A tyrosine sat at the end of an exposed loop, just before a helix lined with small and branched hydrophobic side chains. That stretch of a HEPN AbiU2-like domain-containing protein from Pseudomonas was the site for a 93-residue minibinder.

The target sequence: MDVQETYESLLKGYQQIVFDDLTPKLALYHSLYKKYEENNEVFLDKAGIFAYIIQSLEVDTLLLMAKLLDGKRSDRNIIKFIDFSDSNRLAINWKNGNIPAELSKKHKGLIAEQQATINRITVRRDKFLAHSDKQYFLNRAKLDEDYPVSIDDLIGVVQCFQRILTDHSFGLMSGGRASYEGVFYIAVDNLLNKIMYPEHFKWPCANPDETF

The starting binder: DKKVQRYGEVVAQIVLKIDGGDEDDEDALTYDELLKFAKDLVKDYKKAFKDGDGTAKKVEKLIKKKMKKHGVKELDDEDLSRLVPAIRIMFQV

Every structure and binding outcome here was computed, and none was checked by experiment.

The tyrosine was target Y180, and the binder met it with helices 1 and 4. Both also reached the target loop around R177 and A178 and the target helix carrying V183, I186 and N190. In each round, a script made a few mutations to the incumbent, the best design so far.

Round 1 combined V10→Q in helix 1 with D79→M and L83→I in helix 4. Predicted affinity was far lower than the incumbent's. Binder V10 had nestled against target G182, V183 and I186, while the other two only grazed target Y180. The variant could not be placed reliably, perhaps because a polar amide suited that greasy patch poorly.

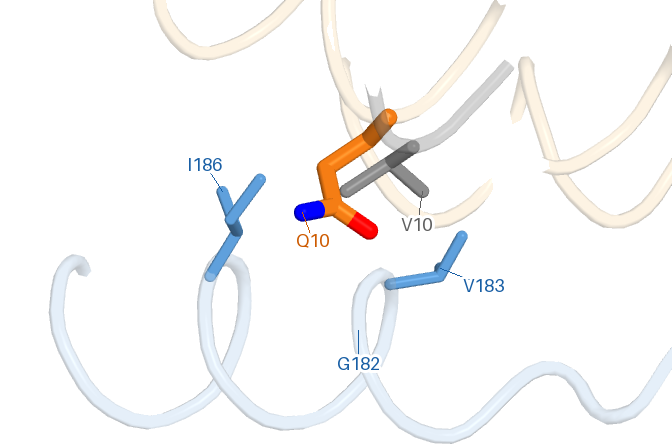
V10→Q is shown with the old side chain in gray, the new one in orange, and target G182, V183 and I186 in blue. In every panel, a dashed line is a polar contact in that particular model; the text counts only contacts that most of the models share.

Round 2 paired I18→E in helix 1 with R82→D in helix 4, and the predicted effect on binding was unfavorable. Binder R82 had formed a salt bridge with target D20, lain against R177 and Y180, and hydrogen-bonded to the A178 backbone. The short, acidic aspartate merely brushed Y180. Binder E18 traded a backbone bond to target G176 for a hydrogen bond to Y180, and binder E78 lost its salt bridges to target K12 and R177.

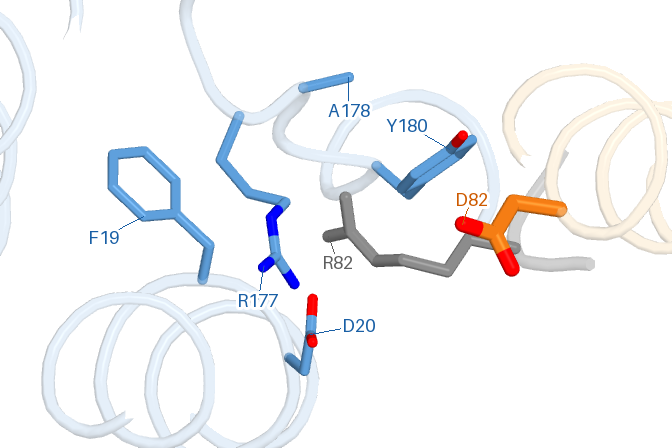
R82→D is shown with target F19, D20, R177, A178 and Y180.

Round 3 brought K17→Q in helix 1 and A86→G and I89→M in helix 4, which together reinforced the modelled interaction. Binder Q17 gave up a salt bridge to target E181 but kept a hydrogen bond to S179, adding bonds to the G176 and S179 backbones and packing against A178. Binder G86 let go of target Y180, while the longer, flexible M89 reached beyond target V183 to F184 and A187. A closer fit to the loop and wider hydrophobic coverage may both have helped. This became the incumbent.

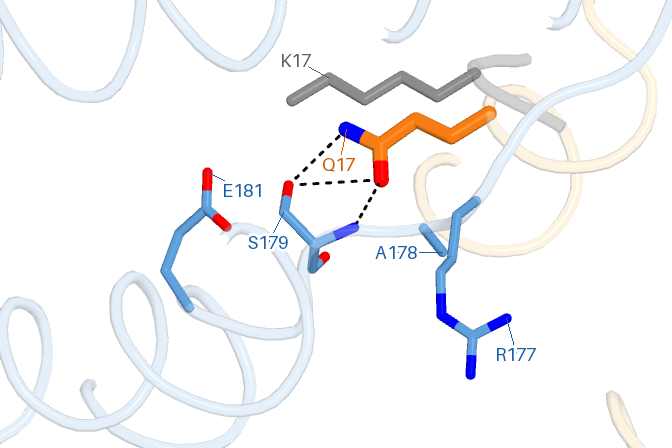
K17→Q appears beside target R177, A178, S179 and E181.

Round 4 made R6→E and Q17→V in helix 1. Predicted affinity was similar, so the incumbent stayed. Binder E6 lost the salt bridge to target D189 but still leaned on I186. Binder V17 exchanged its hydrogen bonds to target S179 for packing against G176, and binder I18 lost its backbone bond to that glycine. Either these polar links mattered little or the new packing offset them.

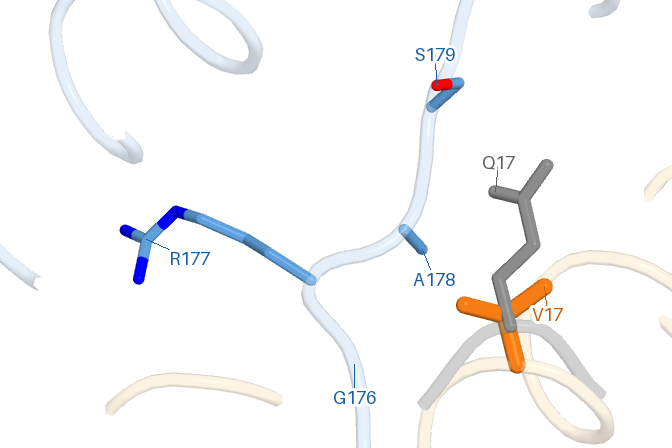
Q17→V is drawn with target G176, R177, A178 and S179.

Round 5 tried Y7→W in helix 1 and E78→T in helix 4, with an unfavorable effect on computed binding. Binder W7 still touched target I186 but, lacking the tyrosine hydroxyl, made no hydrogen bond to N190. Binder T78, short and neutral, lost the salt bridges to target K12 and R177. Either loss could have been responsible.

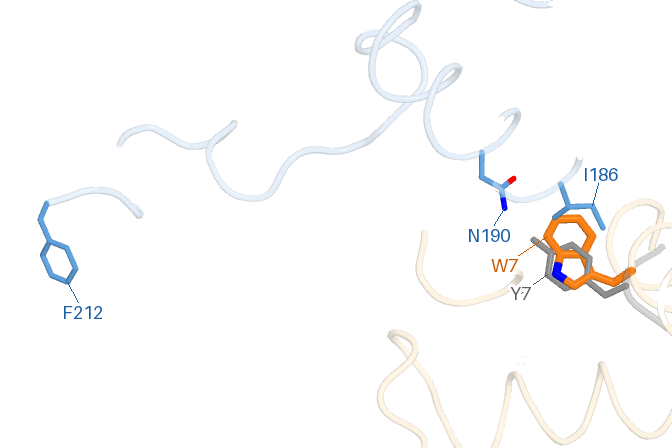
Y7→W is shown near target I186, N190 and F212.

In round 6, I18→N and R82→L undermined the predicted interaction. Binder N18 bonded to the backbone of target A178 instead of G176. Binder L82 still rested on target Y180 but had no way to pair with D20 or bond to A178, suggesting that hydrophobic contact replaced only part of what arginine did.

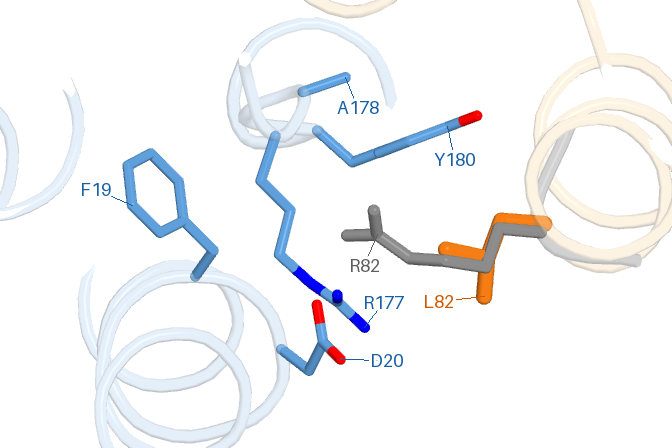
R82→L appears among target F19, D20, R177, A178 and Y180.

Round 7 combined V10→Y with V93→N at the binder's C-terminus, and predicted affinity fell far below the incumbent's. Binder V93 had lain against target N190, L191 and K194, but no trustworthy complex emerged to show what replaced those contacts. As in round 1, a larger, more polar residue at binder position 10 may not have fitted against the target helix.

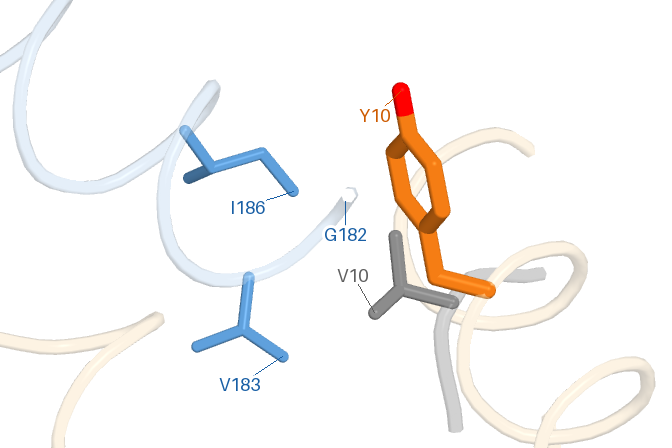
V10→Y is drawn with target G182, V183 and I186.

Round 8 introduced V42→W in helix 2 and M90→F in helix 4. The predicted effect on binding was strongly unfavorable, and the binding mode became uncertain. Binder M90 had fitted against target V183 and I186, where a rigid ring might have clashed. Binder V42 had no lasting target contact, so tryptophan there might instead have disturbed the binder's own fold.

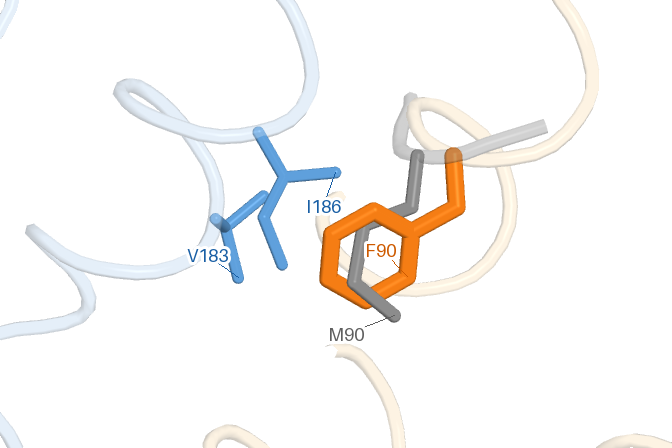
M90→F is shown beside target V183 and I186.

In round 9, F91→Y in helix 4 and V93→F left the modelled interaction essentially undisturbed, and neither was kept. Binder position 91 stayed out of the interface. Binder F93 still packed against target N190 and L191 and kept the hydrogen bond to K194, which used the binder's backbone and so needed no particular side chain. Binder Q17 lost its backbone bond to target G176 at no evident cost.

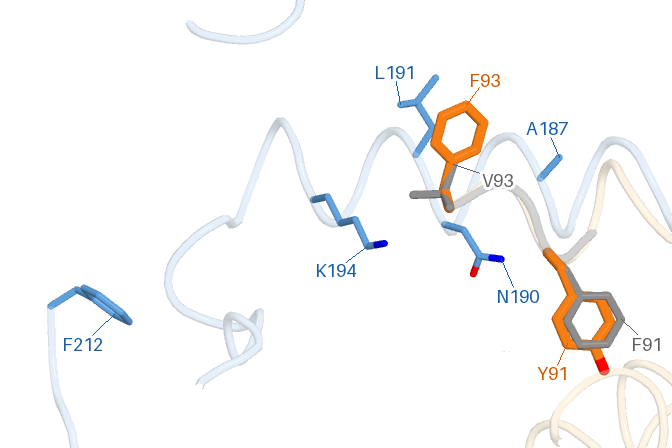
V93→F and F91→Y appear with target A187, N190, L191, K194 and F212.

Round 10 made I14→M in helix 1, G20→V in the following loop, and M90→Y. Computed affinity was far lower, with no dependable placement on the target. Binder I14 had rested on target A178 and Y180, and binder G20 had skimmed target F170. A ring at binder position 90 was again a suspect, though reshaping position 14 or stiffening the loop could also have hurt.

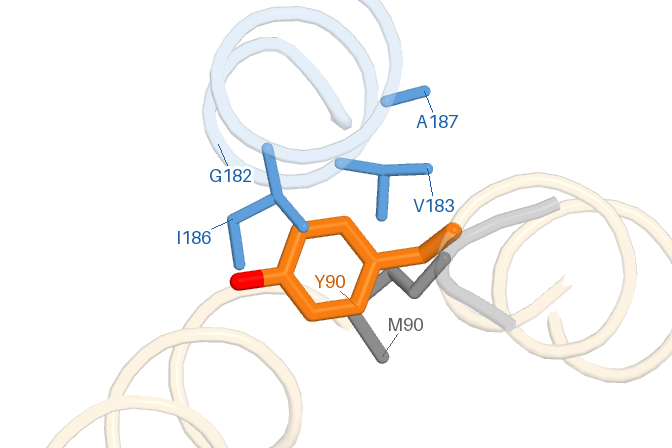
M90→Y, with the variant laid onto the earlier design's pose, is shown with target G182, V183, I186 and A187.

Round 11 joined the loop mutation D22→Y to G86→W and V93→D, and the expected effect on binding was unfavorable. Binder W86 gained packing against target Y180, V183 and F184. However, binder Y22 lost the links to target K95 and S174, and binder D93 kept only its backbone bond to target K194. Binder I14, Q17 and E78 also shed contacts, hinting that the bulky tryptophan had shifted the whole interface.

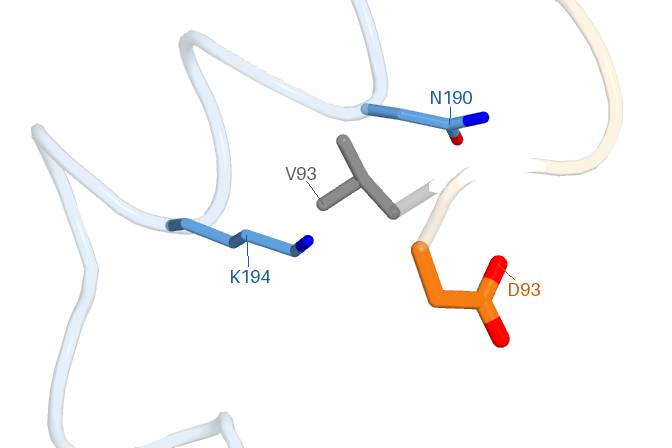
V93→D, with the old binder laid onto the new pose, is shown with target N190 and K194.

In round 12, D1→N and K3→L near the N-terminus, together with F91→L, left the predicted interaction about as strong as before. None of these binder positions had held the target steadily, and L3 only brushed target D209. Small contact gains and losses elsewhere apparently balanced out, and the incumbent remained.

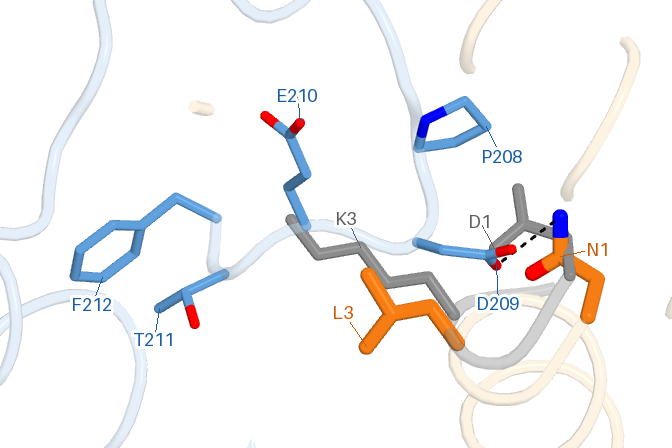
K3→L and D1→N are drawn with target P208, D209, E210, T211 and F212.

Round 13 paired D1→S with R82→W, giving lower predicted affinity than the incumbent. Binder position 1 remained unengaged. Binder W82 packed against target D20 and Y180 but offered no charge for a salt bridge, and binder E78 lost its pairing with target K12. Removing the arginine was the likelier cause.

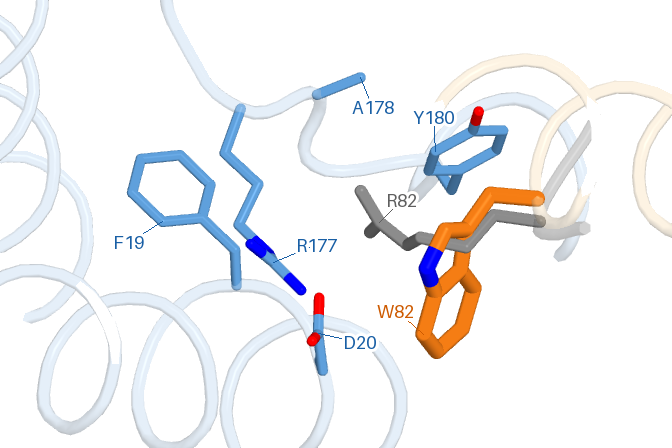
R82→W is shown with target F19, D20, R177, A178 and Y180.

Round 14 tried K3→R, Q17→M and R82→K, and the effect on modelled binding was strongly unfavorable. Binder R3 made no stable contact, and binder M17 replaced hydrogen bonds to target S179 with packing. Binder K82 kept the salt bridge to target D20 but lost the A178 bond and the packing against R177, while staying near its like charge. Binder E78 again released target K12. Charge alone seemed a poor substitute for arginine's flat, hydrogen-bonding head, though the contacts did not fully explain so large a drop.

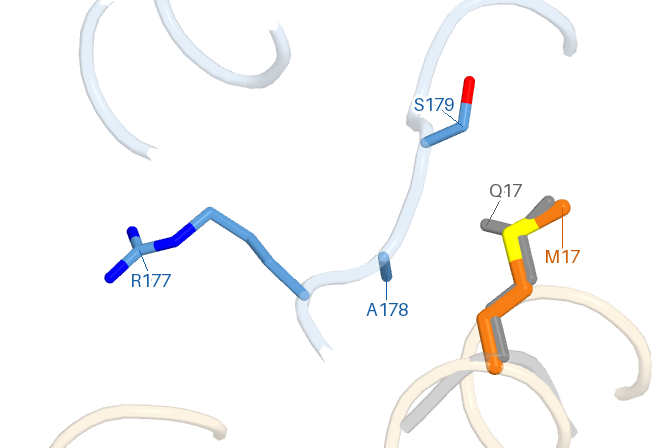
Q17→M appears beside target R177, A178 and S179.

In round 15, E9→K in helix 1 and V93→S reinforced the predicted interaction, and both were carried forward. Binder S93 gave up valine's packing but kept the backbone bond to target K194, touched A187 and hydrogen-bonded to N190. A small hydroxyl plausibly suited this polar edge. Binder position 9 had no steady contact before or after, although its charge reversal could have contributed indirectly.

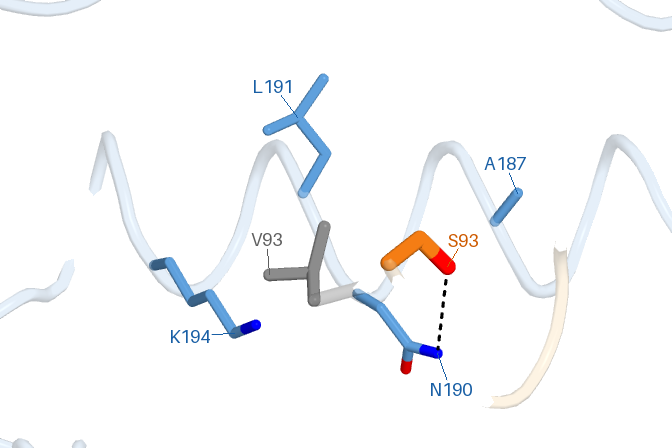
V93→S is drawn with target A187, N190, L191 and K194.

Round 16 combined Y7→E, R82→V and G86→N. Predicted affinity was far lower than the new incumbent's, and no credible docked arrangement remained. The mutations removed both the ring that lay on target I186 and the arginine that held target D20 and the loop, probably loosening both binder helices at once. Binder G86 had only grazed target V183.

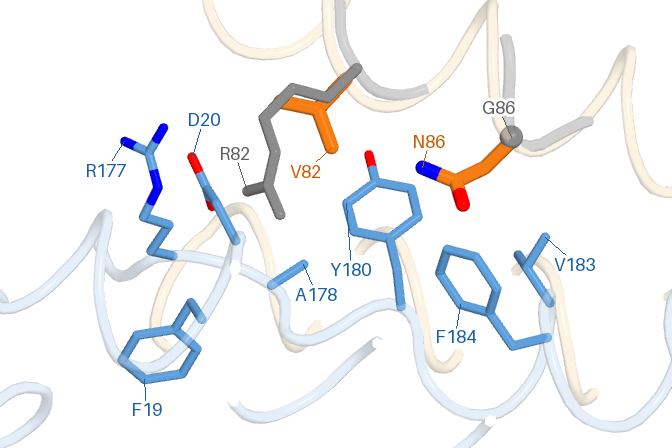
R82→V and G86→N, with the variant laid onto the earlier design's pose, appear with target F19, D20, R177, A178, Y180, V183 and F184.

Round 17 made D19→Q at the end of helix 1 and E26→P in the loop beyond it. The predicted effect on binding was favorable, and the variant became the incumbent. Binder Q19 skimmed target F170 and S174 just as the aspartate had, and binder P26 made no lasting contact. Between them, however, binder D24 now packed against target F170. Proline's rigidity or the reduced negative charge may have settled the loop.

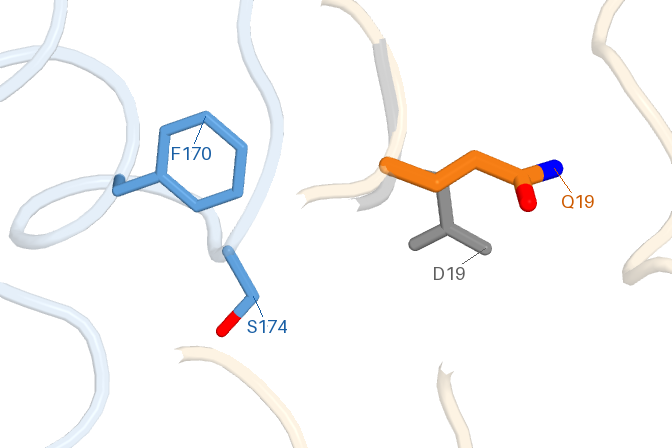
D19→Q is shown near target F170 and S174.

That design was the best overall, with far better predicted binding than the start. It carried E9→K, K17→Q, D19→Q, E26→P, A86→G, I89→M and V93→S.

Its sequence: DKKVQRYGKVVAQIVLQIQGGDEDDPDALTYDELLKFAKDLVKDYKKAFKDGDGTAKKVEKLIKKKMKKHGVKELDDEDLSRLVPGIRMMFQS

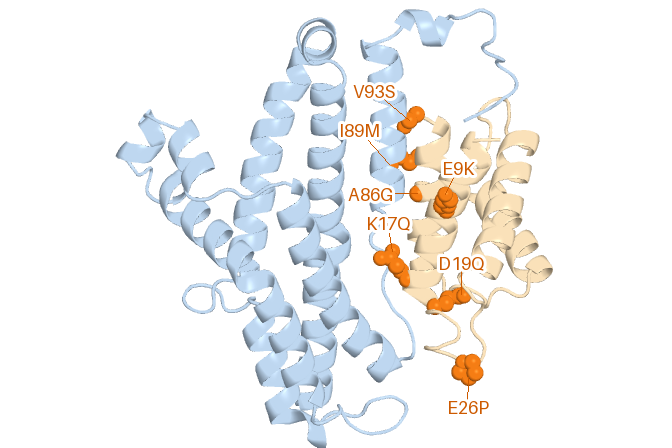
The whole final complex is shown with the target in pale blue, the binder in pale orange, and side chains that differ from the start as orange spheres.

Because mutations always came in groups, the preference at any one position remained an inference. Against the target helix, the predictions favored a compact valine at binder position 10 and flexible methionines at 89 and 90, together covering target V183, F184, I186 and A187. Binder Y7 added a ring against target I186 and a hydrogen bond to N190. Along the target loop, they favored hydrophobic binder I14 and I18 beside a neutral, hydrogen-bonding Q17, though valine was tolerated at 17.

The predictions also consistently favored binder R82, which tied together target D20, R177, A178 and Y180, with acidic binder E78 nearby to meet target K12 and R177. Every variant that replaced this arginine fared worse, even with lysine. They likewise disfavored designs with larger polar residues at binder position 10, aromatic rings at 90, polar residues at 18, or tryptophan or asparagine in place of G86. The edges offered more freedom, and there the favored design had a small polar serine at its C-terminus and a less acidic, proline-containing loop after helix 1.